# Substitutions in an antibody Fv against a macro domain-containing protein

The binder covers two loops and part of an adjoining helix on a macro domain-containing protein from Thomasclavelia spiroformis. This surface mixes hydrophobic and charged side chains with exposed backbone.

Target sequence: MNYQHLTEVKLKAKYIIHAVGPIYRDGKHGEREILEAAYRNSLLLAKQYKLRSIAFPLISSGIYGYPYNEALEVAKETINKFLIDNDIDVYLVLYR

Starting Fv: VH: EVQLVESGGGLVQPGGSLRLSCAASGFTFGDHDMNWVRQAPGKGLEWVSYIINPVNLKYYADSVKGRFTISRDNAKNSLYLQMNSLRAEDTAVYYCARDSKGLPGGYGGMIMEYWGQGTLVTVSS VL: DIVMTQSPLSLPVTPGEPASISCRSSQSLVNNAGYTFLDWYLQKPGQSPQLLIYLASNRASGVPDRFSGSGSGTDFTLKISRVEAEDVGVYYCMQDYGERTFGQGTRLEIK

Folding the sequences together gives this model.
């Protein structure tokens, strides 16, 4: 796995990518796939702009009701799949 | 102004096929999830099918699963419903409906805020 | 499927009087963040349906403030504080927690 967990945001961003995840319902409305797409599309933009690094919050967790552990697994799995073929530093910023 | 215009309805025999179209204008079509909803004459509303952008996931009511196919062409701003193996109970006005993209405060779409005028499909011998 | 049950199915009303329409779901429509996935639509005579209320209690853009929605869990109410002639039509509740399903509709008519 080529990502880091941060308890405190220490990165300054040159760019801001607006990623909107799903509002969670019963898990049968494509919520997992929509959340995966939010991460994947942001990573593709980072690659397109040749960014060396990108940082994510845990998208859709909290106010949109996505269960924390499931949202974390989606983030990890999506990021790890992307990093198989791409060389970029990815930071997943967690607040508990 | 947001507009949705359905077309392709008509009279068809049981077992036949028909393709409905919904032409969209006045918004960025590729940013929105889209629905088909139908209403049999003198009856209530029944959701038929849903297509989620950008992941292109497709969902169908059990009553049409395996017979109907939803699709979209974002370059033509068009939504489609291919209806095969039509039955008399498929007789209805078919509406296309656009989900909202999002609301202030981060609420994502999934509210059918704009509807077309509908197109009538009649399945009869 | 989540079954939506409306009452009454027919509602004659004198103009200027209040109206109330009930909707009940076969299971809770609330997610773990407190969102209630219940919407109300109006279909006026000869027209397509239009959104009135979303997430149980929020008025859609352009909907007059005489319309209000309330309820949570499984029991929901649409109220019209003073019925006007333009309010005639069929009112549907719809749930969007599971696969989308509508109530049977409530026909509001002027006496």
């Amino acid at each position: 796995m080529n990502y880091q967990h941060l308890t405190e945001v220490k990165l300054k961003a040159k760019y801001i990518i607006h990623a909107v995840g799903p509002i969670y319902r019963d898990g049968k409305h494509g919520e997992r796939e929509i959340l995966e797409a939010a991460y994947r599309n942001s990573l593709l933009l980072a690659k397109q702009y040749k960014l060396r690094s990108i940082a994510f919050p845990l998208i859709s967790s909290g106010i949109y009701g996505y269960p924390y552990n499931e949202a974390l697994e989606v983030a990890k799995e999506t990021i790890n799949k992307f990093l198989i073929d791409n060389d970029i530093d990815v930071y997943l910023v967690l607040y508990r | 102004e947001v507009q949705l215009v359905e077309s392709g309805g008509g009279l068809v025999q049981p077992g036949g096929s028909l393709r409905l179209s919904c032409a969209a204008s006045g918004f960025t079509f590729g940013d929105h999830d889209m629905n088909w909803v139908r209403q049999a004459p003198g009856k209530g509303l029944e959701w038929v099918s849903y297509i989620i952008n950008p992941v292109n996931l497709k969902y169908y009511a059990d009553s049409v699963k395996g017979r109907f196919t939803i699709s979209r062409d974002n370059a033509k701003n068009s939504l489609y419903l291919q209806m095969n193996s039509l039955r008399a109970e498929d007789t209805a006005v078919y509406y296309c409906a656009r989900d909202s993209k999002g609301l202030p405060g981060g609420y994502g779409g999934m509210i059918m805020e704009y509807w077309g005028q509908g197109t009538l499909v009649t399945v009869s011998s | 499927d989540i079954v939506m049950t409306q009452s009454p199915l027919s509602l004659p009303v004198t103009p200027g009087e209040p109206a109330s329409i009930s909707c009940r779901s076969s299971q809770s429509l609330v997610n773990n963040a407190g969102y209630t996935f219940l919407d109300w639509y109006l279909q006026k005579p000869g027209q397509s349906p239009q959104l009135l209320i979303y997430l149980a209690s929020n008025r859609a853009s352009g909907v007059p403030d005489r319309f209000s929605g309330s309820g949570s869990g499984t029991d929901f109410t649409l109220k019209i504080s003073r019925v006007e002639a333009e309010d005639v039509g069929v009112y549907y509740c719809m749930q969007d927690y599971g696969e989308r399903t509508f109530g049977q509709g409530t026909r509001l008519e002027i006496k």

Numbering is sequential along each chain and follows no antibody scheme. Initially, the light chain and CDR-H3 cover the loops around target Ile23, Arg25 and Tyr64, while CDR-H2 meets the helix at target Glu33 and Ile34. All structures and binding effects are a model's presumably reasonable predictions, not measurements.

## Heavy-chain K101S+M110Y, light-chain D96S+E99D

Heavy-chain Met110 rests against target Arg25 and His29, and light-chain Asp96 forms a salt bridge with that arginine. Heavy-chain Lys101 and light-chain Glu99 make no stable contact. When these substitutions enter the starting design, predicted binding improves, and the variant becomes the baseline for the next trial.

Heavy-chain Tyr110 contacts target Ile23 and Arg25 and hydrogen-bonds to the isoleucine's backbone. Light-chain Asp99 takes over from neighbouring Gly98 in bonding to target His29. These gains may outweigh the lost salt bridge, though no substitution is isolated.

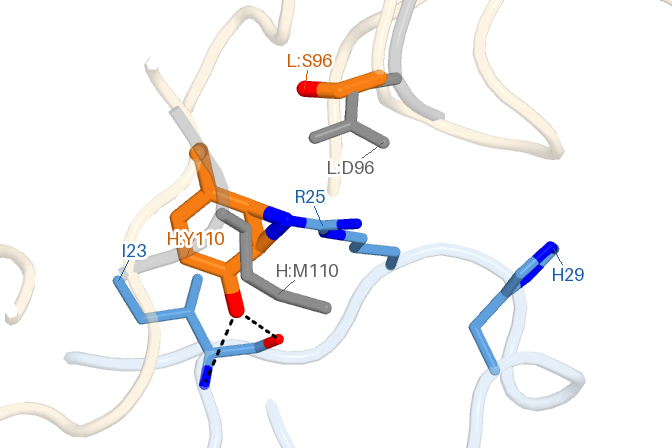
Heavy-chain M110Y and light-chain D96S, with old side chains gray, new ones orange, and target Ile23, Arg25 and His29 blue. Dashes in these pictures mark polar contacts in a single prediction; the discussion ignores those that don't recur across predictions.

## Heavy-chain Y110F

This trial removes the hydroxyl from heavy-chain Tyr110, which bonds to the target Ile23 backbone. The prediction for Y110F is that binding is about flat, so the baseline stays. Phenylalanine keeps only the packing against target Ile23, suggesting that the hydrogen bond adds little.

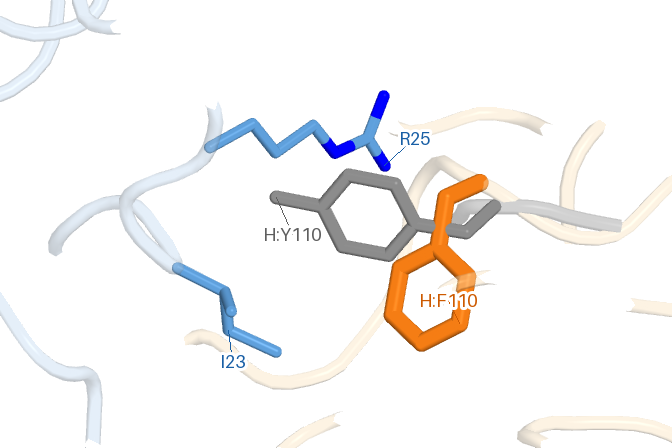
Heavy-chain Y110F beside target Ile23 and Arg25.

## Light-chain N32H+Y97D

Light-chain Asn32 in CDR-L1 touches target Gly65, while Tyr97 in CDR-L3 lies against target Arg25 and Asp26. Compared with the baseline, N32H+Y97D shows a large loss of predicted affinity and is dropped. No reliable pose emerges, but the new aspartate might repel target Asp26.

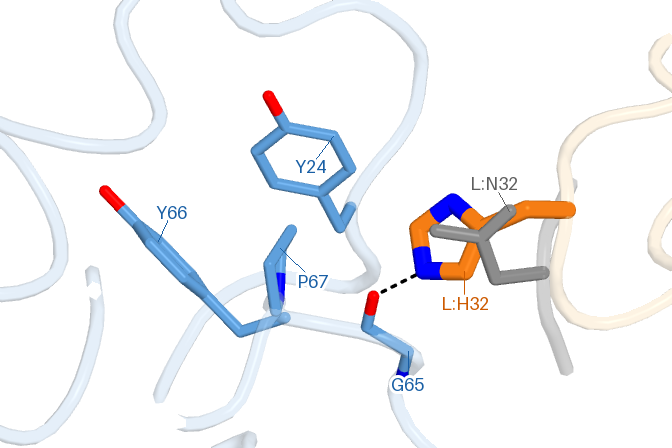
Light-chain N32H near target Tyr24, Gly65, Tyr66 and Pro67.

## Heavy-chain L103Y+Y110F

Heavy-chain Leu103 and Tyr110, both in CDR-H3, touch target Ile23. When L103Y+Y110F is introduced, predicted binding holds roughly steady, and the baseline is retained. The phenylalanine still meets target Ile23, but the new tyrosine finds no lasting partner. CDR-H3 also loses backbone bonds to target Gly21 and Tyr64, so the contacts do not explain the tolerance.

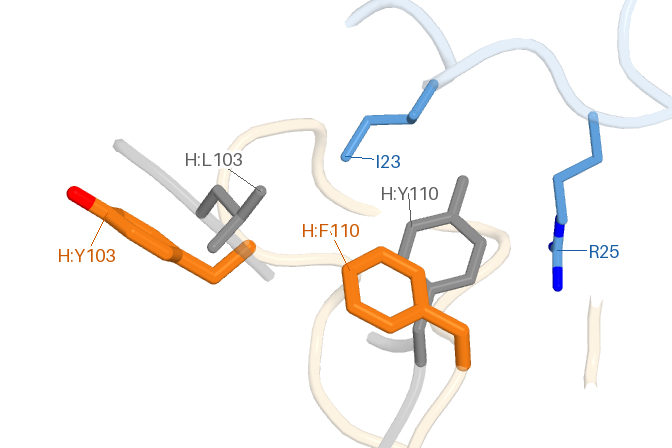
Heavy-chain L103Y+Y110F with target Ile23 and Arg25.

## Light-chain G98Q+D99S

Light-chain Gly98 grazes target Asp26 and His29, and light-chain Asp99 hydrogen-bonds to that histidine. The call for G98Q+D99S is that predicted binding is sharply down, and the pair is discarded. The variant cannot be placed confidently; glutamine may crowd the loop, or serine may fail to hold the histidine.

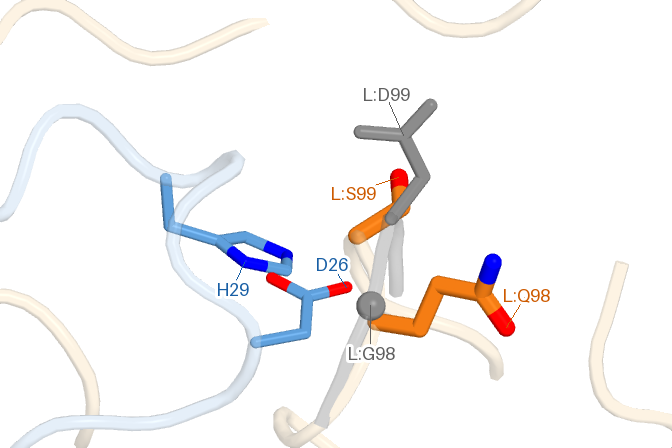
Light-chain G98Q+D99S beside target Asp26 and His29.

## Light-chain Y97R

Light-chain Tyr97 contacts target Arg25 and Asp26 and bonds to the former's backbone. Relative to the baseline, Y97R shows essentially no change in predicted affinity and is not adopted. Both interactions with target Arg25 survive, and light-chain Ser96 gains a bond to it, perhaps offsetting CDR-H3 contacts lost at target Ile23 and Tyr64.

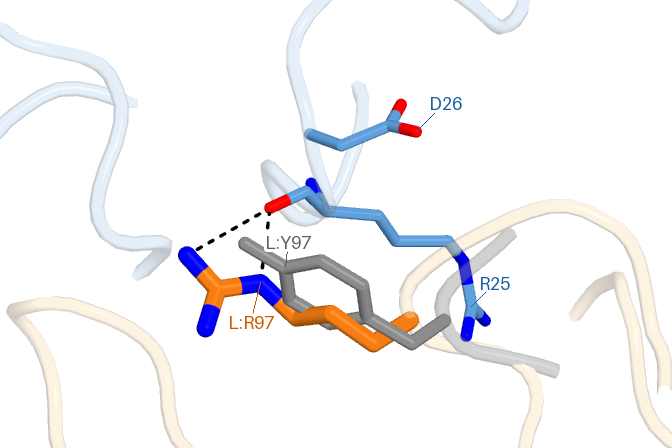
Light-chain Y97R beside target Arg25 and Asp26.

## Heavy-chain Y59W, light-chain N31W

Heavy-chain Tyr59 and light-chain Asn31 hydrogen-bond to the target backbone at Gly30 and Tyr24, respectively. When both become tryptophan, predicted binding declines steeply, and the baseline stands. No dependable pose is found, plausibly because the bulky rings cannot reproduce those close polar contacts.

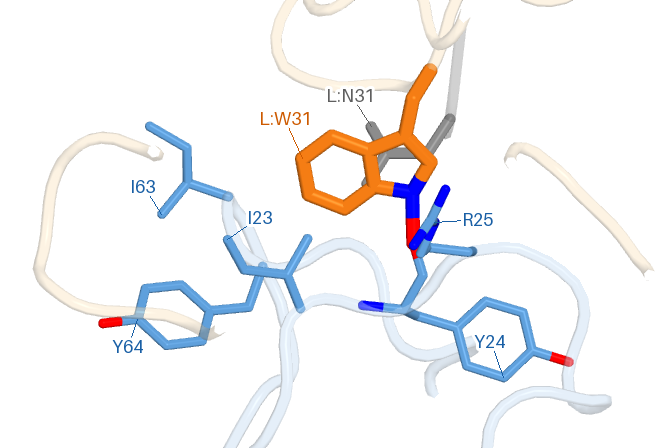
Light-chain N31W among target Ile23, Tyr24, Arg25 and Tyr64.

## Heavy-chain I52V, light-chain N31E+G98I+R100K

Heavy-chain Ile52 touches target Ile34. Light-chain Asn31 bonds to target Tyr24, light-chain Gly98 skims target Asp26 and His29, and light-chain Arg100 sits near the similarly charged target Arg25. For this set, computed binding is far down, and nothing is kept. The pose is uncertain, so the loss cannot be traced to a particular contact.

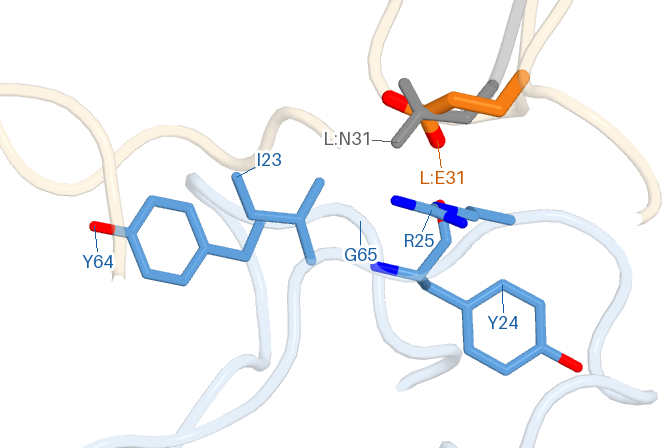
Light-chain N31E, laid onto the earlier design's pose, near target Tyr24, Arg25 and Tyr64.

## Heavy-chain L57I+Y107R

Heavy-chain Leu57 touches target Glu33, while heavy-chain Tyr107 lies against target Val20, Gly21 and Ile34. Against the baseline, L57I+Y107R shows a loss of predicted affinity and is rejected. Isoleucine preserves the glutamate contact. Arginine adds a backbone bond to target Ile23 but stops packing against target Gly21 and Ile34; its charge may suit this nonpolar patch poorly.

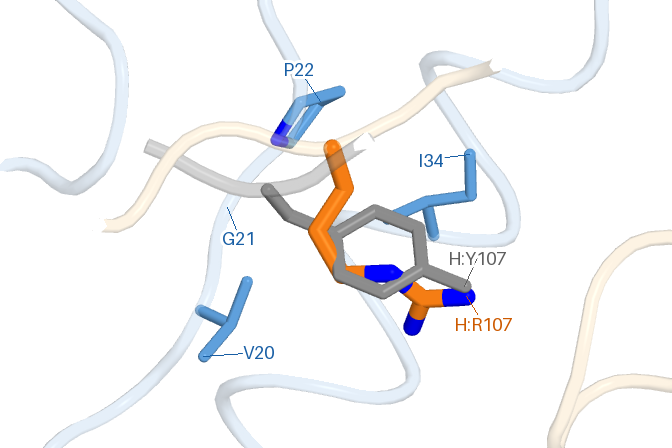
Heavy-chain Y107R with target Val20, Gly21, Pro22 and Ile34.

## Heavy-chain S101D+P104D

Heavy-chain Ser101 has no stable target contact, and the backbone of heavy-chain Pro104 bonds to target Tyr64. When S101D+P104D is introduced, predicted binding improves, giving a new baseline. Neither aspartate adds a contact, but light-chain Asn31 gains a bond to the target Tyr64 backbone. An indirect effect of loop shape or charge is possible.

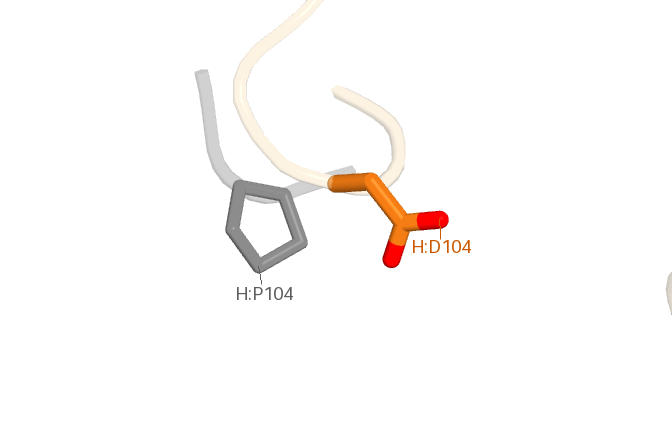
Heavy-chain P104D, with no target residue close enough to draw.

## Heavy-chain L103N+Y110L

In this baseline, heavy-chain Leu103 touches target Ile23, and heavy-chain Tyr110 touches target Arg25. The prediction for L103N+Y110L is that binding is down, so the pair is dropped. The new leucine reaches both target residues, but asparagine only brushes target Val20. Backbone bonds to target Gly21 and Tyr64 disappear, suggesting a less well seated CDR-H3.

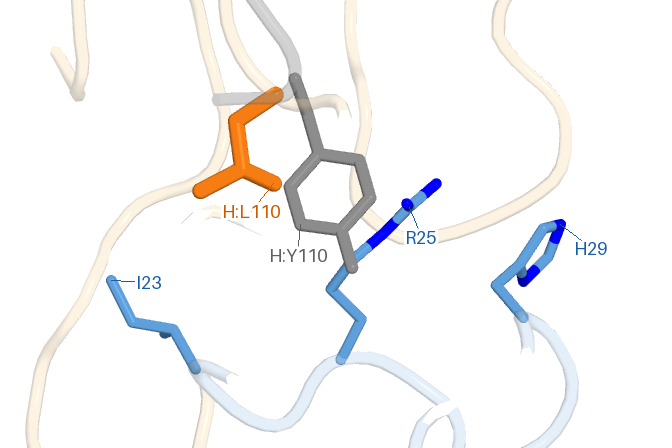
Heavy-chain Y110L beside target Ile23, Arg25 and His29.

## Light-chain Y35W+F37Y

Light-chain Tyr35 and Phe37 both touch target Ile23, and also reach target Tyr64 and Arg25, respectively. Compared with the baseline, Y35W+F37Y shows a large loss of modelled affinity and is discarded. No trustworthy pose results; the larger side chains may overfill a snug site.

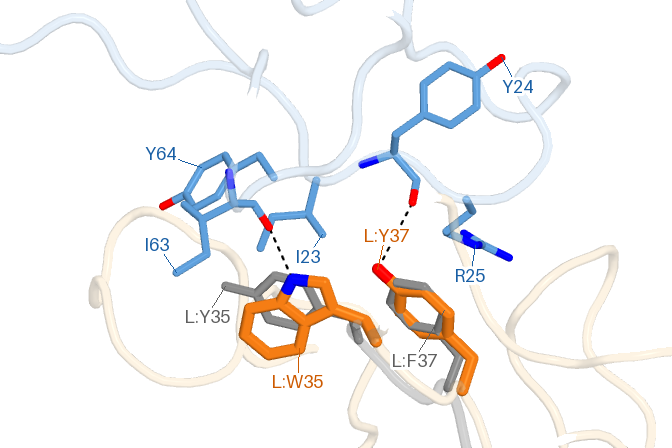
Light-chain Y35W+F37Y around target Ile23, Arg25 and Tyr64.

## Heavy-chain L103Y+Y110F with Asp101 and Asp104

This pair recurs on the current baseline, where heavy-chain Leu103 contacts target Ile23 and heavy-chain Tyr110 contacts target Arg25. The call is that predicted binding is up, and both substitutions are carried forward. Both new rings meet target Ile23, and phenylalanine also covers target Arg25. Because the pair was neutral earlier, the intervening aspartates may position the loop to accommodate it.

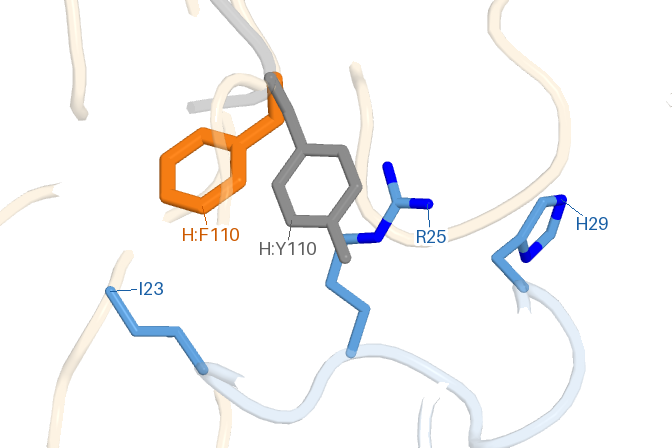
Heavy-chain Y110F beside target Ile23, Arg25 and His29.

## Light-chain Y35P+Y97R

Light-chain Tyr35 lies against target Ile23 and Tyr64, and light-chain Tyr97 against target Arg25 and Asp26. When Y35P+Y97R is introduced, predicted binding declines sharply, leaving the baseline unchanged. Proline retains only target Ile23, arginine makes only a backbone bond to target Asp26, and light-chain Asn31 and Ala33 release target Tyr64. Proline is the likelier cause, since Y97R alone was neutral, albeit on an earlier baseline.

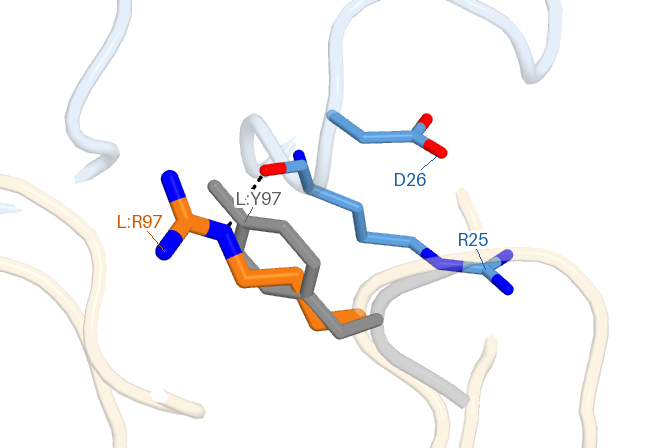
Light-chain Y97R with target Arg25 and Asp26.

## Heavy-chain P54I

Heavy-chain Pro54 in CDR-H2 makes no lasting target contact. Relative to the baseline, P54I shows a gain in predicted affinity and is kept. Isoleucine reaches target Ala37, and heavy-chain Ile52 regains contact with target Ile34. Broader hydrophobic coverage of the helix probably explains the gain.

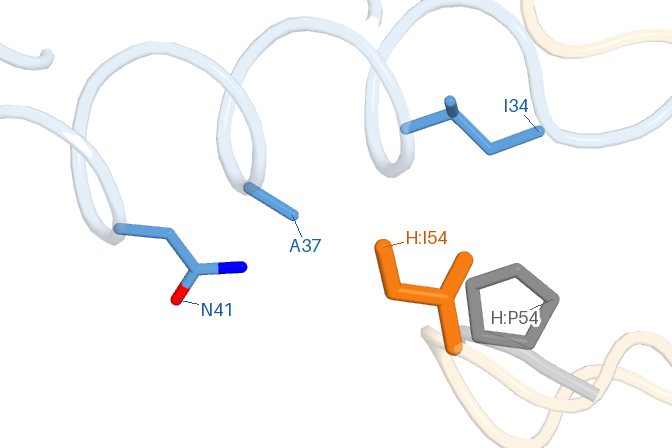
Heavy-chain P54I facing target Ile34, Ala37 and Asn41.

## Heavy-chain D104T+Y107R

Heavy-chain Asp104 bonds through its backbone to target Tyr64. Heavy-chain Tyr107 pairs with the target backbone at Gly21 and Ile23 and touches target Ile34. For D104T+Y107R, computed binding is down, and the baseline stays. Those contacts persist, and packing extends to target Val20 and Ile23, so contacts do not explain the loss. The loop's more positive charge might.

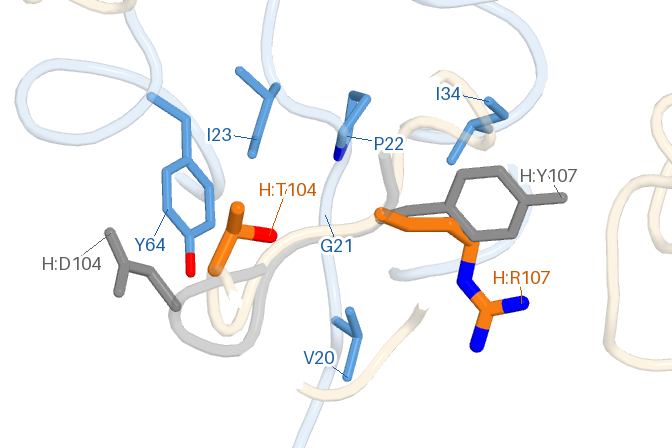
Heavy-chain D104T+Y107R among target Val20, Gly21, Ile23, Ile34 and Tyr64.

## Heavy-chain G106A+Y107F, light-chain N31Y+D99Y

Heavy-chain Gly106 bonds to target Tyr64, and heavy-chain Tyr107 to target Gly21 and Ile23. Light-chain Asn31 bonds to target Tyr24 and Tyr64, and light-chain Asp99 to target His29. Against the baseline, this variant shows a large loss of predicted affinity and is rejected. Its placement is unresolved, though tyrosines may be too bulky for these polar sites.

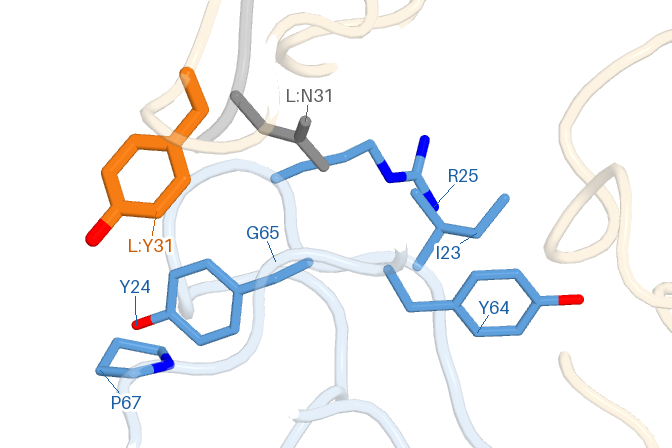
Light-chain N31Y near target Tyr24, Arg25, Tyr64 and Gly65.

## The final design and what the target favors

The best design carries heavy-chain P54I+K101D+L103Y+P104D+M110F and light-chain D96S+E99D. Its predicted binding is far better than that of the start, with moderate confidence in the modelled interface.

Final Fv: VH: EVQLVESGGGLVQPGGSLRLSCAASGFTFGDHDMNWVRQAPGKGLEWVSYIINIVNLKYYADSVKGRFTISRDNAKNSLYLQMNSLRAEDTAVYYCARDSDGYDGGYGGFIMEYWGQGTLVTVSS VL: DIVMTQSPLSLPVTPGEPASISCRSSQSLVNNAGYTFLDWYLQKPGQSPQLLIYLASNRASGVPDRFSGSGSGTDFTLKISRVEAEDVGVYYCMQSYGDRTFGQGTRLEIK

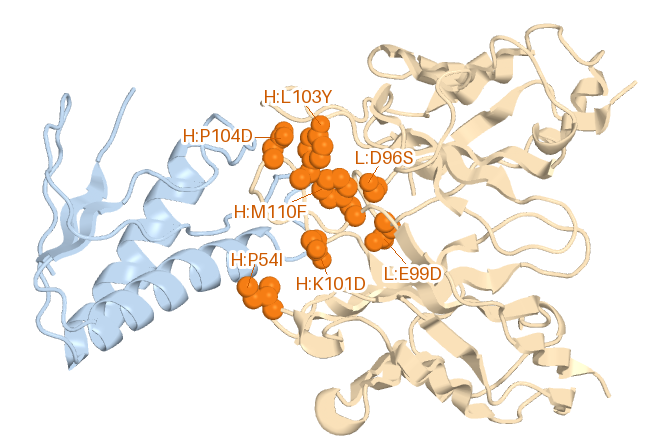
The final complex, with the target pale blue, the binder pale orange and side chains that differ from the start as orange spheres.

The predictions favor aromatic rings around target Ile23, Arg25 and Tyr64, supplied by light-chain Tyr35 and Phe37 and heavy-chain Phe110. Heavy-chain L103Y+Y110F helps only once aspartates occupy heavy-chain positions 101 and 104. On the target helix, the predictions favor aliphatic side chains at heavy-chain positions 52, 54, 55 and 57, with the clearest evidence for isoleucine at 54.

Hydrogen bonds complete the modelled interface through light-chain Asn31, Tyr97 and Asp99, heavy-chain Tyr59 and the CDR-H3 backbone. The predictions disfavor larger residues at light-chain positions 31 and 98, replacement of light-chain Tyr35 or Asp99, and arginine at heavy-chain position 107, although each of these warnings rests on combined substitutions.